# Minibinder design against a cyanobacterial hydrogenase maturation protease

A tyrosine on one of the target's helices sits at the center of this site, with a leucine-rich patch beside it and charged residues around the rim. The target is a hydrogenase maturation protease from Cyanobacteriota, possibly a single domain of it, and the binder is a 69-residue minibinder made of two helices and a connecting loop. Every structure and effect described here is a prediction, and none rests on a binding measurement.

Target sequence: MWHEQKILVIQPGNNAESLRSGIEQVRSRFPMAQIVLLCTAQLSRMALSIVDINQVLVHCAIDETGLSGAPERLLNLIELLRVEQFEAAIVLPDENRSPYSFAYLCYLAEIPVRIGVSCEFGGGVLSQCGASLEELLERVQEAA

Starting binder: MERLREFFNDEDAIKLSRELKRNFDRLYERYGEDPDFGEEDPEYGKELFKWLRKLRRKVREYLERRRRQ

Structure prediction before any mutation:
Amino acid sequence: MWHEQKILVIQPGNNAESLRSGIEQVRSRFPMAQIVLLCTAQLSRMALSIVDINQVLVHCAIDETGLSGAPERLLNLIELLRVEQFEAAIVLPDENRSPYSFAYLCYLAEIPVRIGVSCEFGGGVLSQCGASLEELLERVQEAA
Amino acid sequence: MERLREFFNDEDAIKLSRELKRNFDRLYERYGEDPDFGEEDPEYGKELFKWLRKLRRKVREYLERRRRQ
Repeated sequence: MWHEQKILVIQPGNNAESLRSGIEQVRSRFPMAQIVLLCTAQLSRMALSIVDINQVLVHCAIDETGLSGAPERLLNLIELLRVEQFEAAIVLPDENRSPYSFAYLCYLAEIPVRIGVSCEFGGGVLSQCGASLEELLERVQEAA
Repeated sequence: MERLREFFNDEDAIKLSRELKRNFDRLYERYGEDPDFGEEDPEYGKELFKWLRKLRRKVREYLERRRRQ
């Protein structure tokens, strides 16, 4: 729609290969997009050097138990994401993490398109879900 | 540290943040890291979404009030 789209990409875990693969897929479909990556502190140190993104955000409230860190950090993170007014959020696949906690975060941040790889029904918290990130991105691109 | 002091002086922020954490803890407990939630329970999904709409409205109202001050 716009020649500049603002897209949030969330990497739940520390898998750099999954991150690289996911960003390549997003960039190939949205070459002019402003891509903001939300990731762990560990990945944030190298993210700008290994993937084609515009900005990195670190959340310190997300750990192995999901978004269970200090409650004030959750509210601050929601505010940060809401202010950016992302057009879409993409939760990258992670073998050890469900996308739904991050999808709920994005829903609370009022991000209208929320994409994640899952075969589960989450009450519409993921506006687009399926078994493959590549397939999901194709559907979103064609509908635009 | 400054943000933590301001947060702890805002009783509405503390209440909302506890509700958010309780909600996410409940969702995490139910769905875990690999939940088998699926499409097998659509009635649960409808109730969850209805509740999430209310929570989102509370968050929006709080953040708008905070900015006006």

The central tyrosine is the target's Tyr104, and the starting binder lays Phe24, Leu27 and Leu52 against it. The binder's first helix also meets the target's Pro71 and Leu75, while its second runs past Tyr107 and Leu108 to the charged Glu110, Arg82 and Glu79. Below, residues numbered under 70 are the binder's unless marked otherwise, and higher numbers are the target's. Each round changes the best design so far, called the parent, and is compared with it.

Round 1. P35R+F37Q changes two residues of the binder's loop, both of which only graze the target's Glu120. The calculation has no preference between variant and parent, so the parent stays. Arg35 finds no lasting partner and Gln37 remains at the edge of Glu120. Small gains elsewhere, such as Glu40 against the target's Phe121, bring no net benefit.

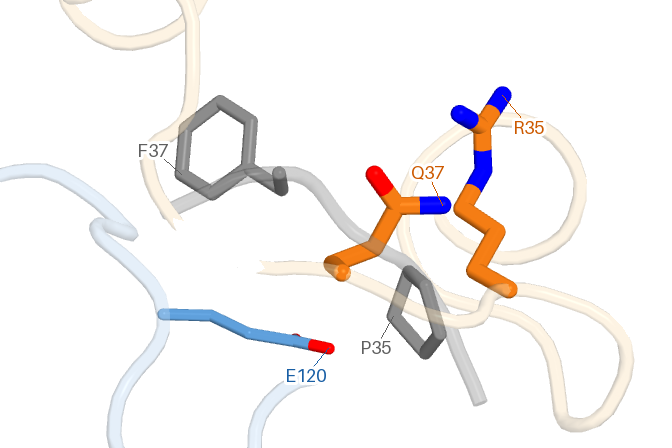
P35R+F37Q near the target's Glu120, with the old binder overlaid on the new pose, old side chains in gray, new ones in orange and target residues in blue. Only one of the repeated predictions is pictured each time, with dashes for its possible hydrogen bonds; the description keeps to bonds found in a majority of the models.

Round 2. S17A removes the hydroxyl from a first-helix serine that rests on the target's Pro71. Predicted binding is essentially unchanged, and the change is not kept. Ala17 touches Glu72 and Leu75 as well as Pro71. Either small side chain seems to fit, which suggests that the hydroxyl contributes little.

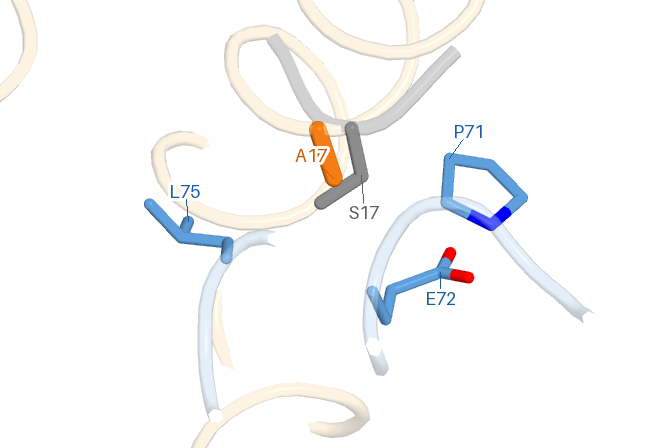
S17A with the target's Pro71, Glu72 and Leu75.

Round 3. In Y31E+R53K+L63I, the old Tyr31 has no stable target contact, Arg53 brushes Tyr107, and Leu63 lies against Glu79. The set is neither favored nor disfavored, and the parent stands. Glu31 hydrogen-bonds to the target's Ser98 and Ser101, Lys53 stays marginal, and Ile63 covers Glu79 and Arg82. The new hydrogen bonds may only repay the cost of taking a carboxylate out of water.

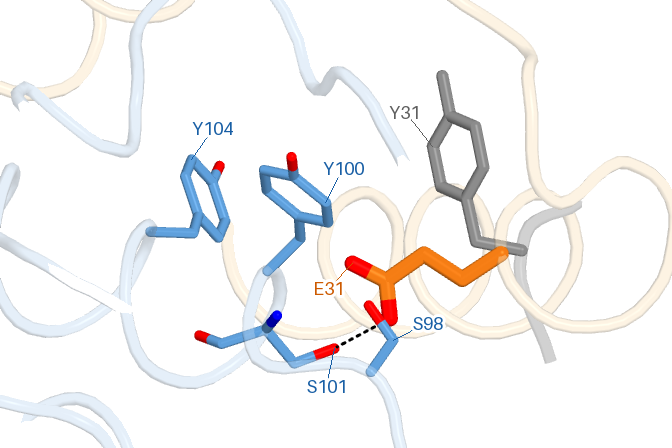
Y31E with the target's Ser98, Tyr100, Ser101 and Tyr104.

Round 4. L63A shortens the second-helix leucine that lies against the target's Glu79. This variant is predicted to bind worse and is dropped. The modelled complex is too uncertain to read contacts from. A methyl group is probably too small to cover the carbon stretch of Glu79 as leucine does.

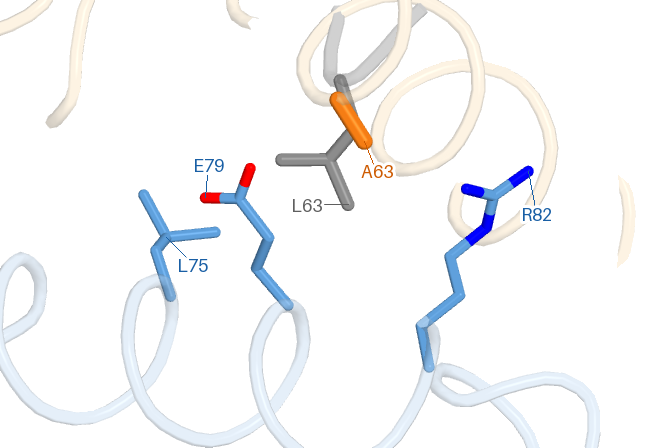
L63A with the target's Leu75, Glu79 and Arg82.

Round 5. A13V+R66N+R67Y replaces an alanine at the fringe of the target's Leu75, an arginine salt-bridged to Glu79, and the binder's Arg67, which sits near the like-charged Arg82. The calculation disfavors the combination, and it is set aside. No reliable placement of the binder emerges. Asparagine cannot supply the charge that paired with Glu79, a plausible cost, though the other changes may share the blame.

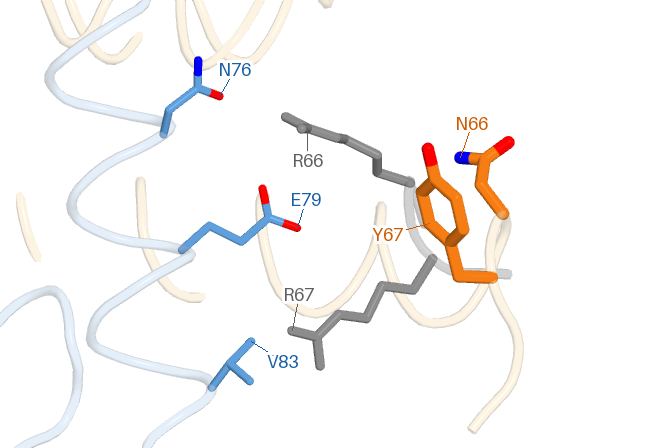
R66N and R67Y, overlaid on the parent's pose, with the target's Asn76, Glu79 and Val83.

Round 6. F8K swaps a first-helix phenylalanine that only skims the target's Glu72 for lysine. The variant is predicted to bind better and becomes the parent. Lys8 makes no persistent target contact, so the contacts do not explain the gain. Lysine may suit an exposed position near an acidic patch better than an aromatic ring does.

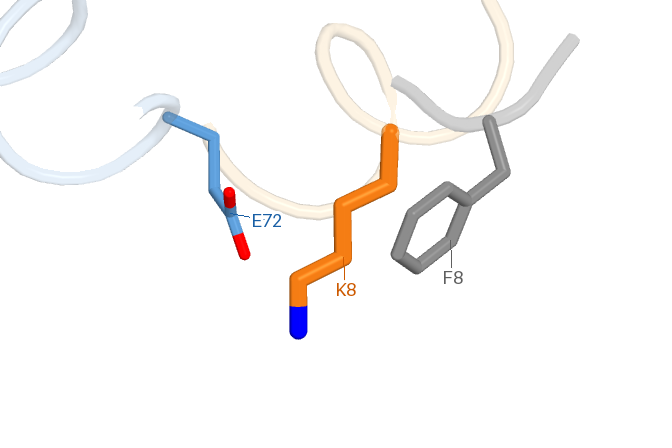
F8K with the target's Glu72.

Round 7. E64L puts leucine in place of the second-helix glutamate that forms a salt bridge with the target's Arg82. Predicted binding is worse, and Glu64 stays. Leu64 hardly reaches Arg82, and new hydrogen bonds from Lys21 and Arg56 do not make up the difference. The acid probably matters both as a partner for Arg82 and as a counterweight to the binder's nearby Arg60 and Arg67.

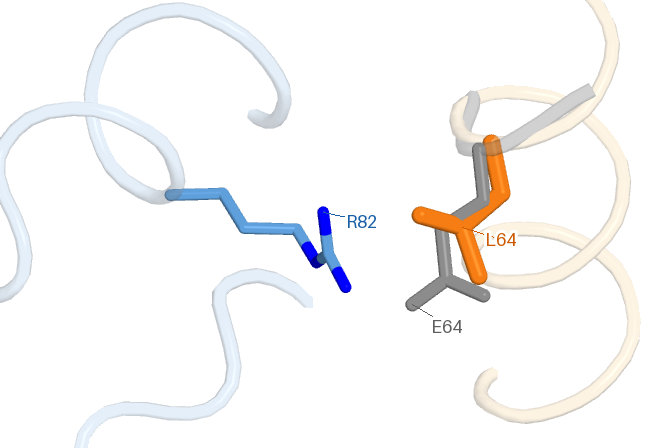
E64L with the target's Arg82.

Round 8. L55Y+L63A enlarges a leucine in slight contact with the target's Leu108 and again trims the one against Glu79. The pair is strongly disfavored by the calculation and is discarded. The binder's position cannot be modelled with confidence. L63A was already costly alone, and the larger drop here hints that a rigid tyrosine ring fits poorly at position 55.

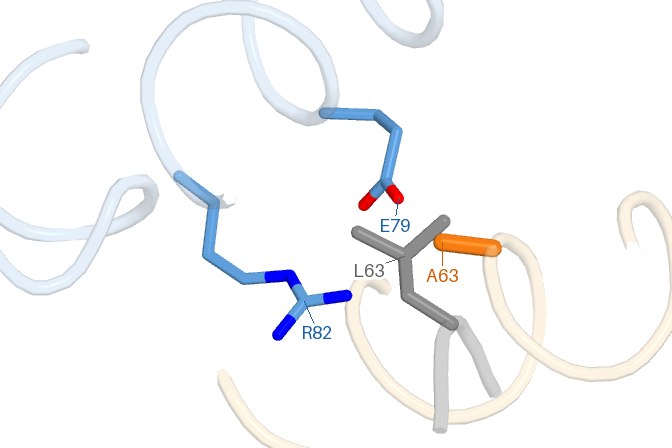
L63A with the target's Glu79 and Arg82.

Round 9. R56N+L63Y changes an arginine lying across the target's Tyr107, Leu108 and Glu110, together with the leucine on Glu79. The result is predicted to bind worse, leaving the parent in place. Asn56 keeps Tyr107 and Leu108 but falls short of Glu110. Tyr63 hydrogen-bonds to the backbone of Leu75 and Glu79 and presses on Arg82, whose salt bridge with Glu64 disappears. Either lost contact could account for the decline.

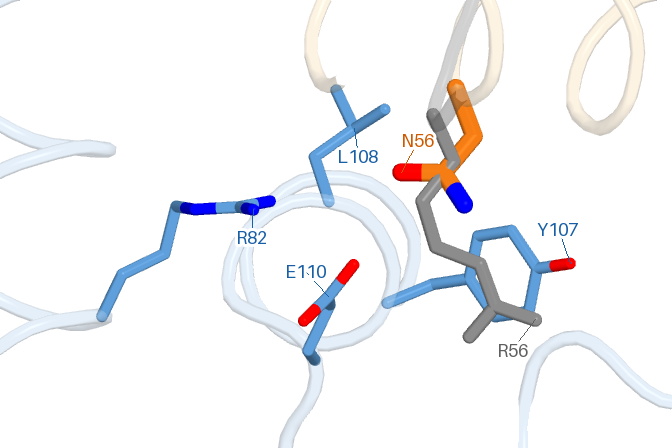
R56N with the target's Arg82, Tyr107, Leu108 and Glu110.

Round 10. F24K+F37Y+R56Y alters the phenylalanine nested among the target's Leu74, Tyr104 and Leu108, a loop residue with no regular contact, and the arginine spanning Tyr107, Leu108 and Glu110. Predicted binding is far worse, and none of the changes is kept. The calculation finds no dependable pose. Putting a charged lysine into the hydrophobic center is the likeliest cause, although it is not tested alone.

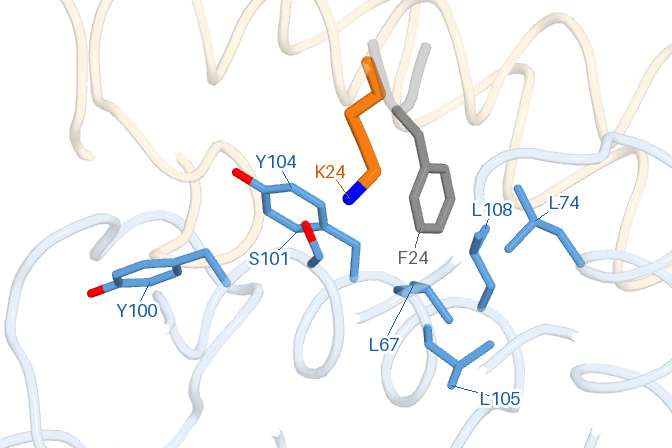
F24K, overlaid on the parent's pose, with target residues including Leu74, Tyr104, Leu105 and Leu108.

Round 11. Y62W enlarges the second-helix aromatic residue that rests on the target's Leu75. The calculation disfavors it, so Tyr62 remains. Trp62 keeps Leu75 and adds Glu79, while Leu63 now touches Arg82 and the bridge from Glu64 to Arg82 is lost. The bigger ring may nudge this end of the helix, trading a useful charge pair for extra packing.

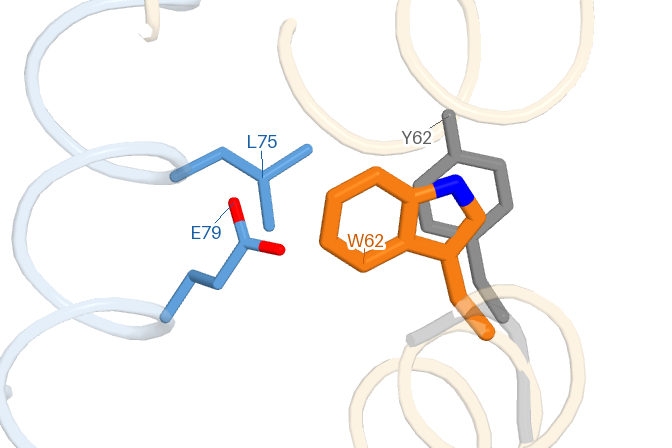
Y62W with the target's Leu75 and Glu79.

Round 12. P35R+F37H+L52F changes a loop proline that grazes the target's Cys119 and Glu120, a loop phenylalanine with no fixed partner, and a second-helix leucine on Tyr104 and Tyr107. This design is predicted to bind far better and takes over as parent. Phe52 reaches Leu108 as well as both tyrosines, Arg35 lies against Glu95, and His37 just meets Glu120. Elsewhere, Arg30 forms a salt bridge with Glu120, Tyr31 contacts the same residue, and Leu48 settles on Tyr104. A ring filling out the aromatic patch is an attractive explanation, especially as P35R brought no gain when paired with F37Q, but no variant separates these changes.

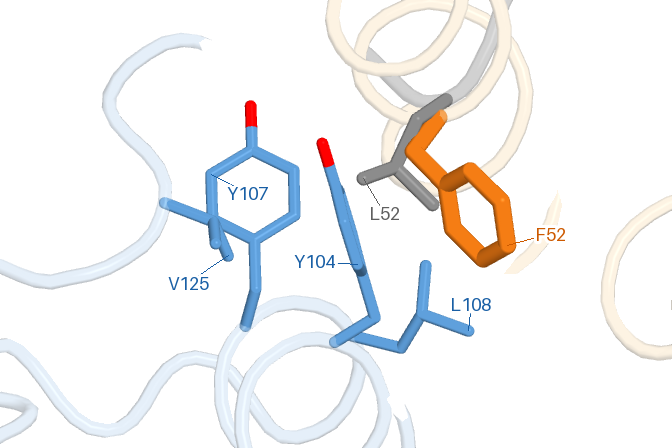
L52F with the target's Tyr104, Tyr107, Leu108 and Val125.

Round 13. R60L removes an arginine that forms a salt bridge with the target's Glu110 while sitting close to the like-charged Arg82. The change is strongly disfavored and is not carried forward. Leu60 touches both residues but can pair with neither. Farther along the helix, Leu48 loses Tyr104, and Phe49 loses Tyr104 and Tyr107. The salt bridge appears to outweigh any repulsion from Arg82 and may help seat the whole helix.

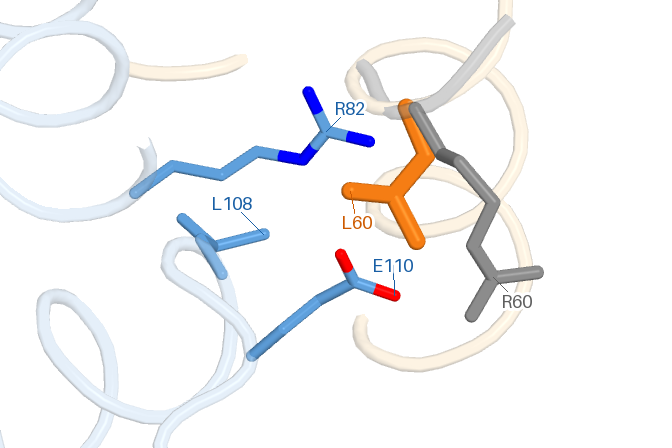
R60L with the target's Arg82, Leu108 and Glu110.

Round 14. K21L+R35H+L63Y replaces the residues lying on the target's Pro71, Glu95 and Glu79, respectively. The variant is predicted to bind much worse, and the parent is retained. The binder shifts on the target: Leu21 still meets Pro71, but His35 has no steady partner and the bridge from Arg66 to Glu79 breaks. Tyr63 hydrogen-bonds to the Leu75 backbone. As in round 9, it coincides with the loss of a neighboring salt bridge, so its bulk is a suspect.

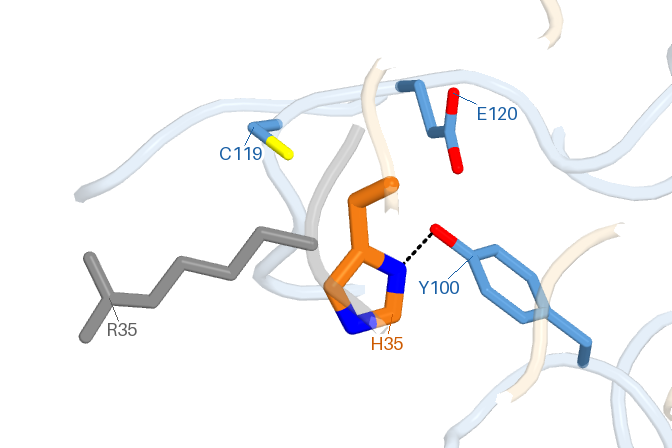
R35H, with the old binder overlaid on the new pose, near the target's Tyr100, Cys119 and Glu120.

Round 15. R35P+Y62H+L63V restores the loop proline in place of the arginine on the target's Glu95, and shrinks the residues on Leu75 and Glu79. The calculation disfavors this set, which is dropped. Pro35 only brushes Glu120, His62 keeps Leu75, and Val63 touches Arg82 instead of Glu79. Arg30 loses its bridge to Glu120, Leu55 leaves Leu108, and Arg60 no longer packs against Glu110. The loosening is widespread and cannot be assigned to one change.

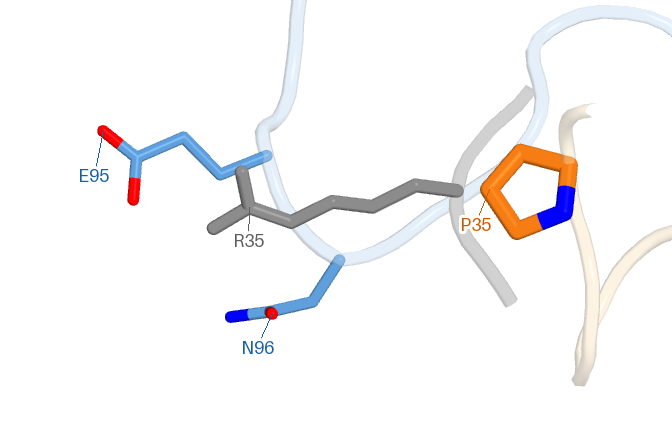
R35P with the target's Glu95 and Asn96.

Round 16. K21Q+L55M changes a first-helix lysine on the target's Pro71 and a second-helix leucine on Leu108. The pair is favored by the calculation and becomes the parent. Gln21 and Met55 keep the same partners. Around them, Leu20 gains Leu74, Tyr28 hydrogen-bonds to the backbone of the target's Leu67, and Tyr31 reaches Gly122, although Phe24 loses Tyr104. A flexible methionine or a neutral glutamine may let the helices settle more comfortably, but their shares are unknown.

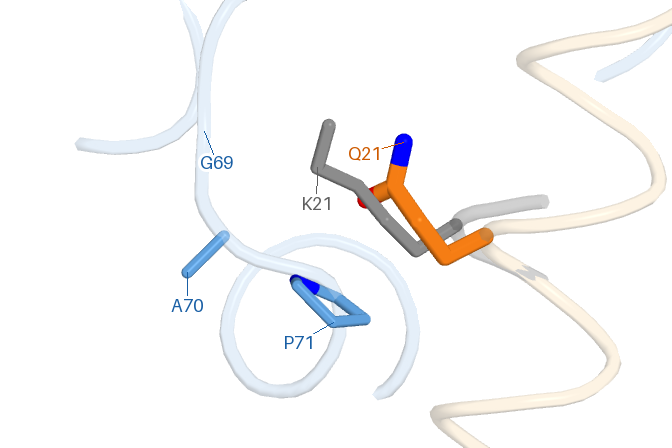
K21Q with the target's Gly69, Ala70 and Pro71.

Round 17. P42T+L48D+Y62I changes three second-helix residues: a proline at the edge of the target's Phe121, a leucine on Tyr104 and a tyrosine on Leu75. Predicted binding is far worse, so the parent is kept. Thr42 remains peripheral, and neither Asp48 nor Ile62 holds a target contact. The first helix also loses its contacts from Leu20 to Leu74, Leu27 to Ser101 and Tyr28 to the target's Leu67. Aspartate is a poor match for the face of an aromatic ring, and isoleucine may be too short to reach Leu75, so both probably contribute.

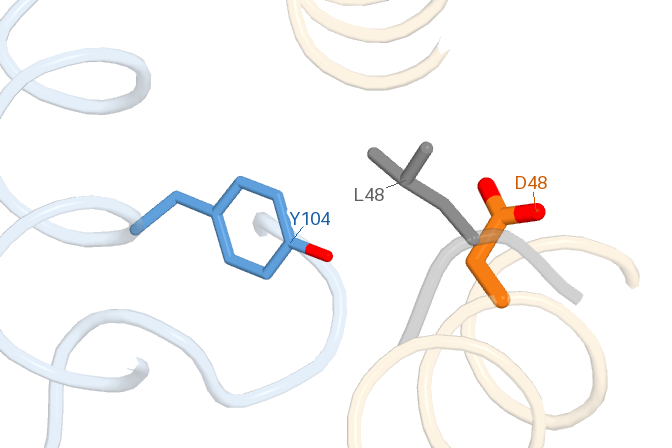
L48D with the target's Tyr104.

The best design overall comes from round 16 and carries F8K+K21Q+P35R+F37H+L52F+L55M. It is predicted to bind far better than the starting binder, and its interface is modelled with confidence.

Final binder: MERLREFKNDEDAIKLSRELQRNFDRLYERYGEDRDHGEEDPEYGKELFKWFRKMRRKVREYLERRRRQ

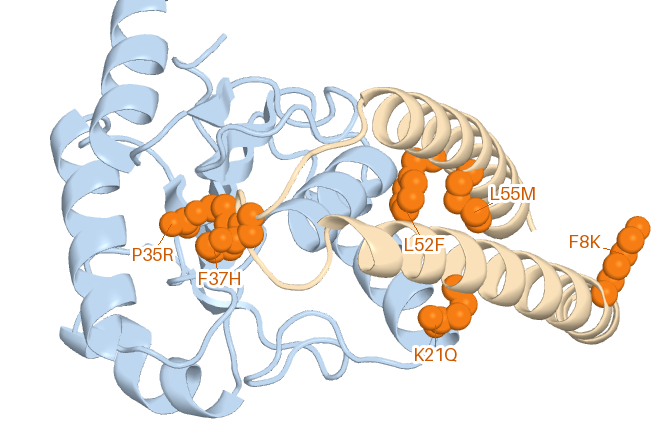
The final complex, with the target in pale blue, the binder in pale orange and the side chains that differ from the start as orange spheres.

Against this target, the predictions favor a hydrophobic center with aromatic side chains. The binder's Phe24 sits among the target's Leu67, Leu74, Leu105 and Leu108. Leu27, Leu48, Phe49 and Phe52 cover Tyr104, with the two rings extending to Tyr107. Met55 lies on Leu108, and Leu16, Leu20, Val59 and Tyr62 surround Leu75. Variants with a charge at 24 or 48, or tyrosine at 55, fare far worse in the calculation, though each also carries other changes.

At the rim, the predictions favor complementary charges: Arg60 for the target's Glu110 and Glu64 for Arg82, each supported by a single change, and more tentatively Arg66 for Glu79 and a long arginine at 56. Position 63 appears to need a medium aliphatic residue such as leucine or isoleucine. Position 17 accepts serine or alanine, and lysine is favored over phenylalanine at position 8. In the final model the binder's loop adds hydrogen bonds to the target's Asn96, Ser98 and the stretch from Ser118 to Gly122, though no loop change is tested alone. The changes to avoid are those that put charge into the hydrophobic center, replace a salt-bridging residue with a hydrophobic one, shrink position 63 to alanine, or add bulk at 62 or 63, where extra contacts come with the loss of a neighboring charge pair.